The binder covers a surface formed by a helix near the target's N-terminus, the neighbouring loops and a short helical stretch later in the chain, where hydrophobic side chains lie among charged ones. The target is a Chloroflexota response regulator containing a CheY-like receiver domain and an HTH DNA-binding domain; the sequence used may represent just one domain.

Target sequence: MKMIRVLIADDHALVRESVRAILANEGDIEIVATAGNGQEAIDLTASHHPDVVVMDISMPKMDGIHATEIIHSKQESTGIVILSMHVNAALIQQALRMGARGYVLKRQVTDELPKAIRAAYLGDVFLSSAIPASYLPR

Starting minibinder, 66 residues: QRERLSKKEALKRFAMYIKREFEEEFGPFTEDEEYYYQRALRSIEEDNPNYMEYMRDFLRAIARPR

The predicted pose of the binder on its target:
């Protein structure tokens, strides 16, 4: 079984460790690094070469969309899944434009994050079921 | 400085964080939402081997449209 190598980027220890706990029962997913801010996420992605980065959008200083753009520009094969508290059309569309392959709400993380990680690994796009279709670009 | 938390402490704080953020945006939990929240917290405090399932139930309860 090929392990999907995942980096988790969030400035809250509670989120990083909760995501680790949620993914622990997924036999095909391995967490290879965690980052506490956007710049660290960029640096660790360059050094660890994860298949997927789970990027919290609410990190201070450098937002996750800017970090997404940088990682995507440097390592196009790396899938990026945004993790957010909020459904916001402009933010979702911007994340997709900057190269994200997923947008998952934190309140749906247990059911949707493993699916989003697998989709991003395969080059597909996953959007949380709570996101209205009208928010999607055509 | 990043702090590494135990799995159970992280999940407890995550549930509290989700409740705070949810109530800020959507108003107080309903009785049903509060029930699932408290059950998830209690399962973690009591070392219930199914605490992850109770956590999942809580998140599902608040993911539904109001």
């Amino acid at each position: 079984m090929k392990m999907i190598r995942v980096l988790i980027a969030d400035d809250h220890a509670l989120v990083r460790e909760s995501v680790r706990a949620i993914l622990a029962n997924e036999g095909d997913i391995e967490i290879v690094a965690t980052a506490g801010n956007g710049q660290e996420a960029i640096d660790l992605t360059a050094s660890h070469h994860p298949d997927v980065v789970v990027m919290d959008i609410s990190m201070p200083k450098m937002d996750g969309i800017h970090a997404t753009e940088i990682i995507h520009s440097k390592q196009e094969s790396t899938g990026i899944v945004i993790l957010s508290m909020h459904v916001n059309a402009a933010l979702i569309q911007q994340a997709l434009r900057m190269g994200a392959r997923g947008y998952v709400l934190k309140r749906q993380v247990t059911d949707e994050l493993p699916k989003a990680i697998r989709a991003a690994y395969l080059g597909d796009v996953f959007l949380s079921s709570a996101i209205p279709a009208s928010y999607l670009p055509r | 400085q990043r702090e590494r938390l135990s799995k159970k402490e992280a999940l407890k704080r995550f549930a509290m964080y989700i409740k705070r953020e949810f109530e800020e945006e959507f108003g107080p939990f309903t009785e049903d939402e509060e029930y699932y929240y408290q059950r998830a917290l209690r399962s973690i405090e009591e070392d219930n081997p199914n605490y992850m399932e109770y956590m999942r139930d809580f998140l599902r309860a608040i993911a539904r449209p109001r």

All structures and outcomes here are computed, and none rests on a binding measurement. The binder meets the target through its N-terminal loop, helix 1 and helix 3. Each mutant is made from and compared with the working design, the best sequence so far. Residues belong to the binder unless labelled as the target's.

## Mutant 1

R2→F with L11→V makes the modelled interaction much weaker. Loop residue R2 originally forms a salt bridge with target E40 while lying near the like-charged target R16, and L11 in helix 1 rests on target S18 and A21. The mutant has no reliable pose. Phenylalanine cannot keep the bridge and valine may be too short, so either edit could be responsible.

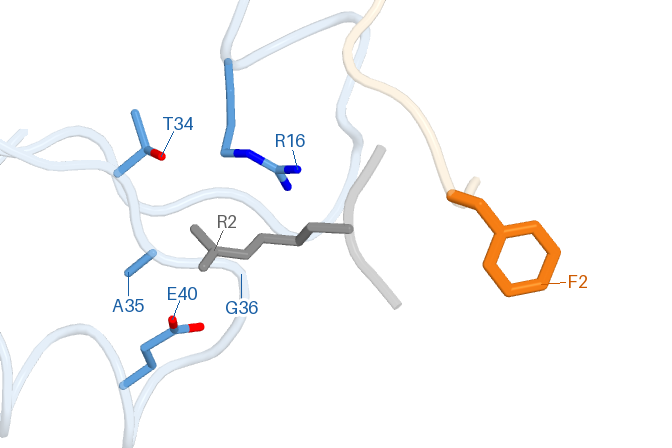
R2→F overlaid on the earlier pose, with the old side chain gray, the new one orange and target residues, including R16 and E40, blue. Only one of the repeated predictions is pictured each time, with dashes for its possible hydrogen bonds; a bond that most other predictions lack is treated as absent in the text.

## Mutant 2

With K7→P and I62→L, the modelled interaction gets stronger. In helix 1, proline only grazes target A21, which lysine lay against; in helix 3, leucine keeps isoleucine's contact with target R107. R2 also leaves target R16 and E40, shedding both a repulsion and a salt bridge. These contacts offer no clear explanation. Both edits enter the working design.

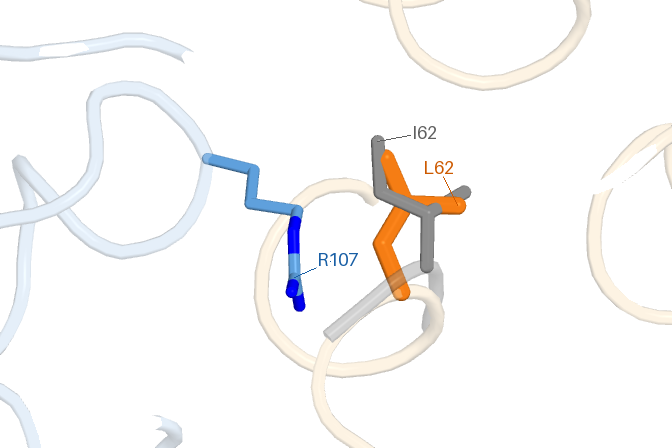
I62→L beside target R107.

## Mutant 3

I18→Y and L62→Q weaken the modelled interaction sharply. In the working design, I18 in helix 1 sits against target M85 and K106, and L62 against target R107. No dependable placement emerges for the mutant. Tyrosine may crowd its site, and polar glutamine may suit the arginine's hydrocarbon stem poorly.

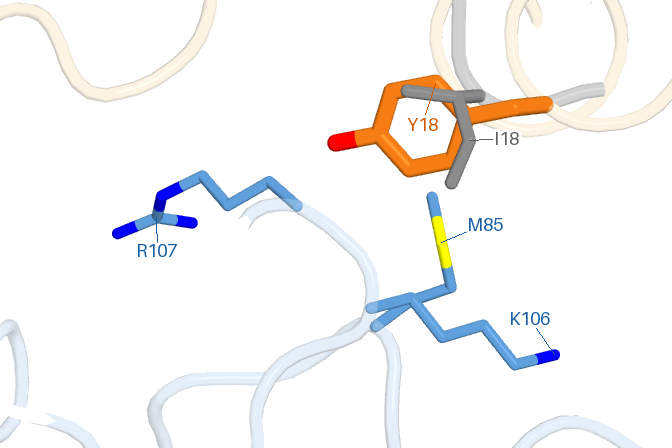
I18→Y near target M85, K106 and R107.

## Mutant 4

The modelled interaction is far weaker after R4→S, E21→A, E25→D and R60→V. Beforehand, loop residue R4 lies near target R20, E21 and E25 in helix 1 border target M85, and R60 in helix 3 pairs with target D111. The new contacts are uncertain, but every side chain is shorter and valine cannot form a salt bridge, which may explain the loss.

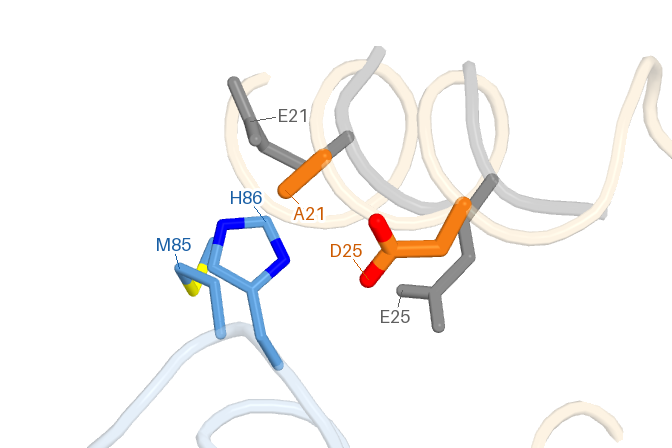
E25→D and E21→A beside target M85 and H86.

## Mutant 5

Combining L11→H, I18→F, E21→L and R60→Y greatly weakens the modelled interaction. The binder cannot be placed with confidence. Possible causes include a polar ring facing target S18 and A21, a rigid aromatic against target M85 and K106, and removal of the charge that position 60 offers target D111.

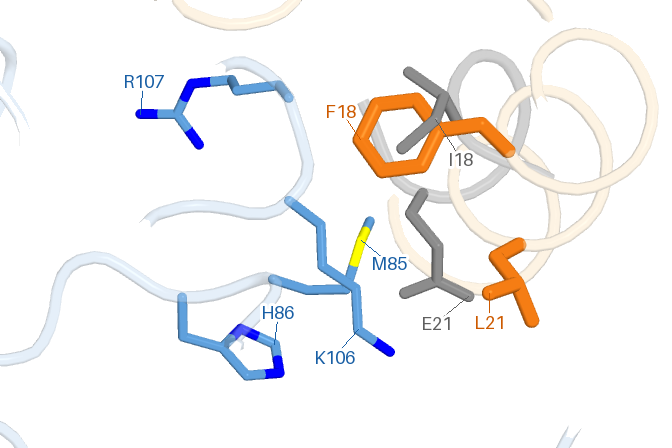
I18→F and E21→L near target M85, H86, K106 and R107.

## Mutant 6

L11→K together with L59→R leaves the modelled interaction much weaker. L11 normally covers target S18 and A21, while L59 in helix 3 lies on target R107 and T110. The resulting pose is unreliable. Burying charges at these sites is probably costly, particularly beside the positive target R107.

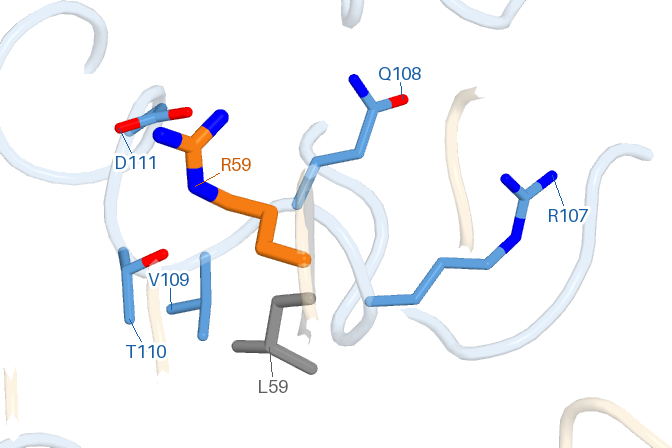
L59→R overlaid on the earlier pose, near target R107 and T110.

## Mutant 7

After R60→Y and A63→K, the modelled interaction gets weaker. Tyrosine only brushes target D111, where arginine made a salt bridge, while lysine keeps alanine's contact with target Q108. R2 also returns to target R16 and E40. The missing bridge at position 60 is a plausible cause, though the edits are not separated.

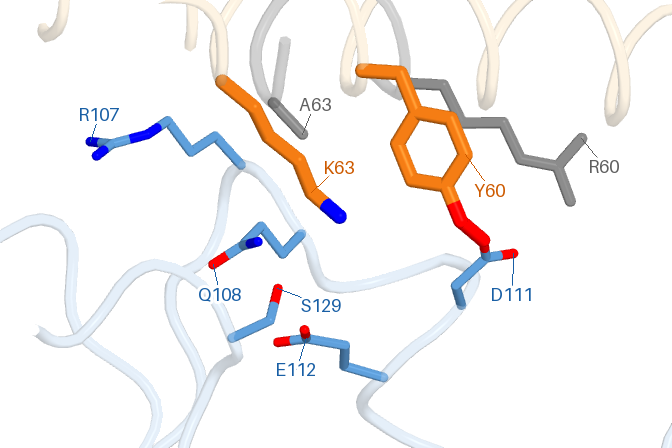
A63→K and R60→Y near target Q108 and D111.

## Mutant 8

F22→Y and R56→H yield a weaker modelled interaction. Either aromatic at position 22 in helix 1 contacts target R107. In helix 3, histidine stays against target T110 and adds a hydrogen bond to it, but lacks arginine's salt bridge to target D111. The hydrogen bond may be a poor exchange for that charge pair.

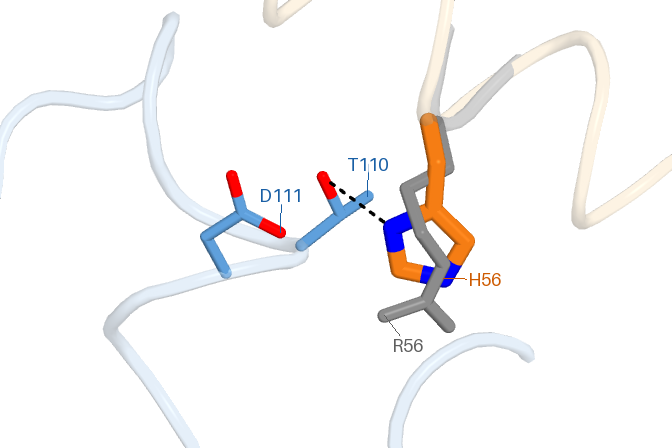
R56→H beside target T110 and D111.

## Mutant 9

With L5→F and F14→Q, the modelled interaction weakens markedly. Loop residue L5 ordinarily touches target A13 and L14, and F14 in helix 1 nestles among target L14, V15, S18, K106 and V109. No trustworthy pose remains. Glutamine probably fills this largely hydrophobic site poorly, although the larger ring at position 5 may also contribute.

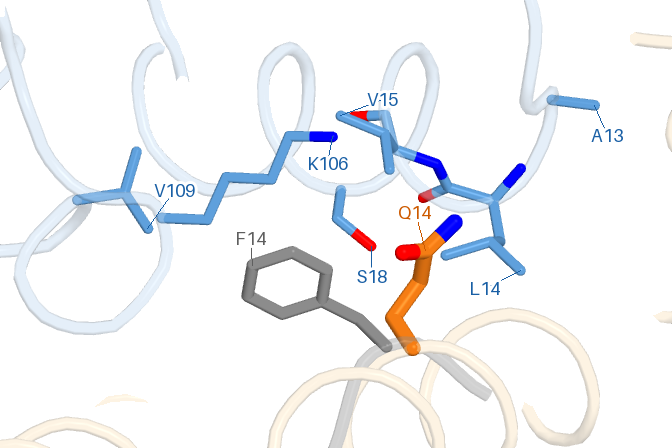
F14→Q overlaid on the earlier pose, among target L14, V15, S18 and V109.

## Mutant 10

L5→Y, I18→M, I44→G and Y51→F make the modelled interaction far weaker. Y5 keeps target L14 but loses target A13, while M18 extends its contacts to target R107. Among other shifts, M52 leaves target A21 and I22, and F22 leaves target R107. Positions 44 and 51 have no steady hold on the target, but glycine may destabilize helix 2 and disturb the interface indirectly.

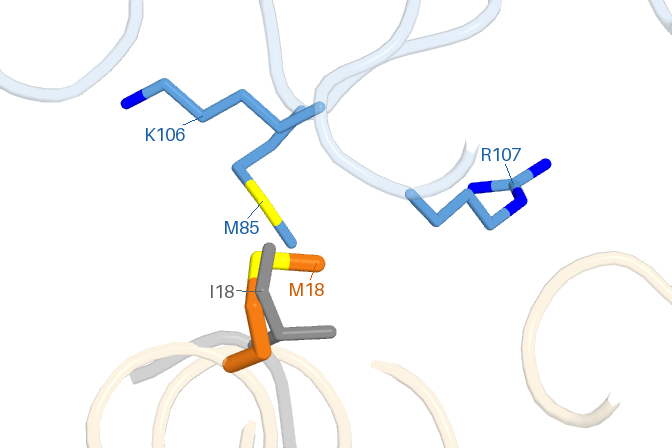
I18→M near target M85, K106 and R107.

## Mutant 11

The pair L59→I and R60→K produces a much weaker modelled interaction. The original residues engage target R107, T110 and D111, whereas their replacements cannot be located reliably. Since hydrophobicity and charge are preserved, shape may matter: isoleucine branches near the backbone, and lysine lacks arginine's broad hydrogen-bonding group.

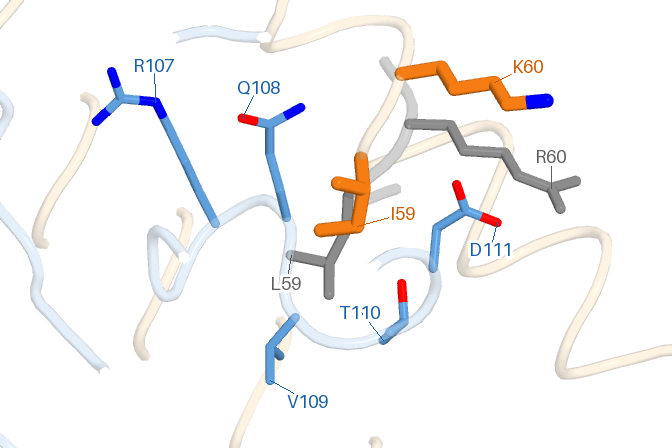
L59→I and R60→K near target R107, T110 and D111.

## Mutant 12

R13→L and A63→S strengthen the modelled interaction. In helix 1, leucine takes over arginine's contact with target L14, possibly making a better hydrophobic match. In helix 3, serine turns a simple contact with target Q108 into a hydrogen bond. Either could account for the gain, and both are carried forward.

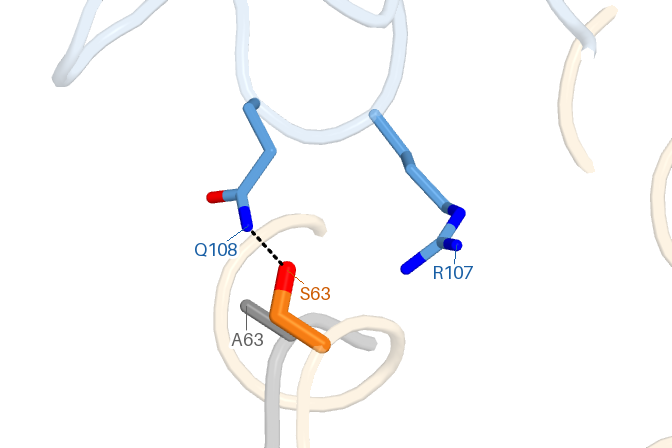
A63→S beside target R107 and Q108.

## Mutant 13

Introducing R4→D, A10→K, F14→M and R56→L weakens the modelled interaction severely. In the working design, R4 and R56 form salt bridges with target E17 and D111 respectively, and A10 sits close enough for a backbone hydrogen bond to target S18. The mutant's pose is uncertain. Lost charge pairs, crowding at position 10 and removal of the F14 ring could all contribute.

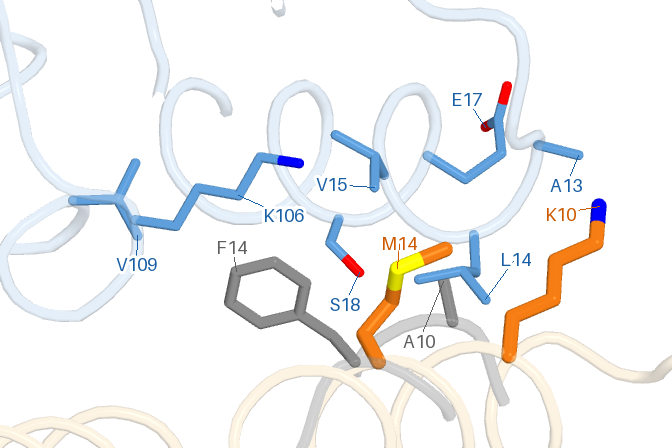
F14→M and A10→K overlaid on the earlier pose, near target L14, E17, S18 and V109.

## Mutant 14

Following R2→N, I18→M, E25→L and F26→Y, the modelled interaction gets stronger. N2 removes a positive charge near target R16. M18 reaches target R107 as well as target M85 and K106, and L25 trades a hydrogen bond to target H86 for packing against target M85 and H86. Position 26 still only skims target R107.

Elsewhere, Y17 leaves target M85 and gains a hydrogen bond to target S58, F22 leaves target R107, and S63 loses its hydrogen bond. Better hydrophobic coverage and less repulsion may explain the gain, but I18→M also occurs in the much weaker mutant 10 and cannot be credited alone. All four edits are kept.

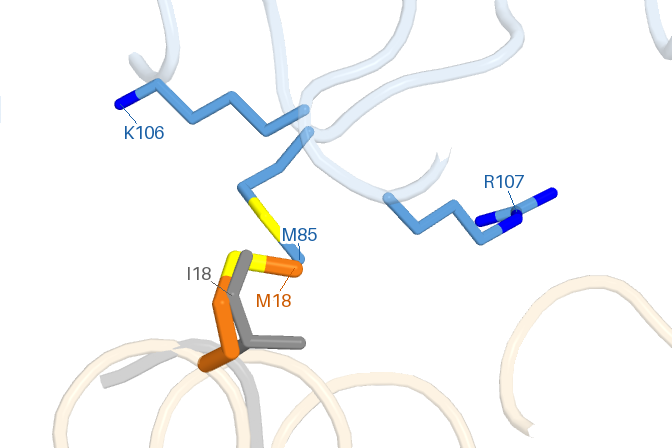
I18→M alongside target M85, K106 and R107.

## Mutant 15

P7→A, M52→I, R56→Y and R60→D give a far weaker modelled interaction. Position 7 stays marginal, but I52 loses methionine's contact with target A21 and I22. Y56 touches target D111 without a salt bridge, D60 makes no steady contact, and Y17 loses its hydrogen bond to target S58. Helix 3 probably loses much of its grip, with aspartate perhaps repelled by target D111.

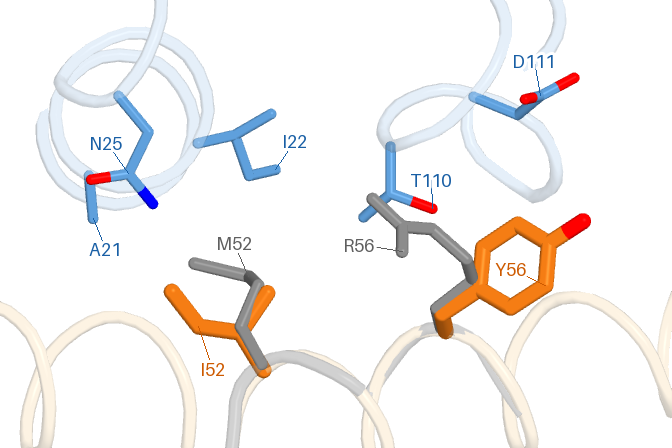
R56→Y and M52→I near target A21, I22, T110 and D111.

## Mutant 16

With F14→I and R60→I, the modelled interaction becomes much weaker. The edits remove the ring lying against target L14, S18 and V109 and a salt bridge to target D111. No credible pose results, suggesting that hydrophobicity alone is insufficient at one or both sites.

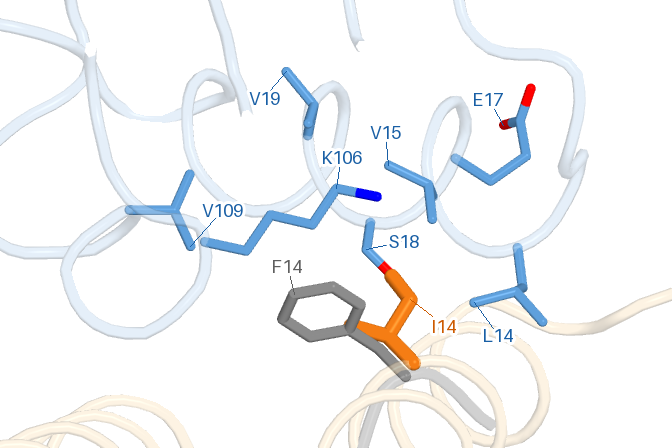
F14→I overlaid on the earlier pose, among target L14, S18 and V109.

## The final design and the target's preferences

Mutant 14 is the best design overall, with a modelled interaction far stronger than the start's and a confidently predicted interface. It carries R2→N, K7→P, R13→L, I18→M, E25→L, F26→Y, I62→L and A63→S.

Final sequence: QNERLSPKEALKLFAMYMKREFEELYGPFTEDEEYYYQRALRSIEEDNPNYMEYMRDFLRALSRPR

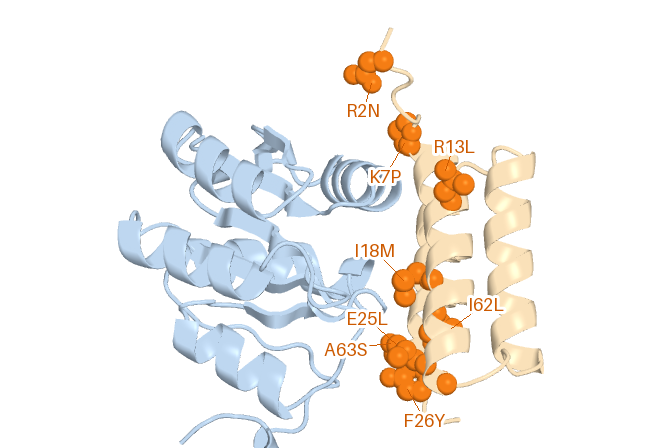
The final complex, with the target pale blue, the binder pale orange and side chains that differ from the start as orange spheres.

Because every mutant combines edits, preferences at single positions are inferences. The predictions favor a hydrophobic core over target L14, S18, A21, I22 and V109: aromatic F14, small A10, leucines at 5, 11 and 13, and M52. On the target loops, they favor non-aromatic hydrophobic residues, with M18 and L25 around target M85, and L59 and L62 along target R107. Polar contacts complete the interface, as Y17 hydrogen-bonds to target S58 and K106, R4 pairs with target E17, and arginines at 56 and 60 pair with target D111.

The predictions disfavor combinations that replace F14 or either of those helix 3 arginines, even with lysine at 60. They also weigh against aromatics at 5 or 18, and against polar, charged or beta-branched side chains at 11 or 59.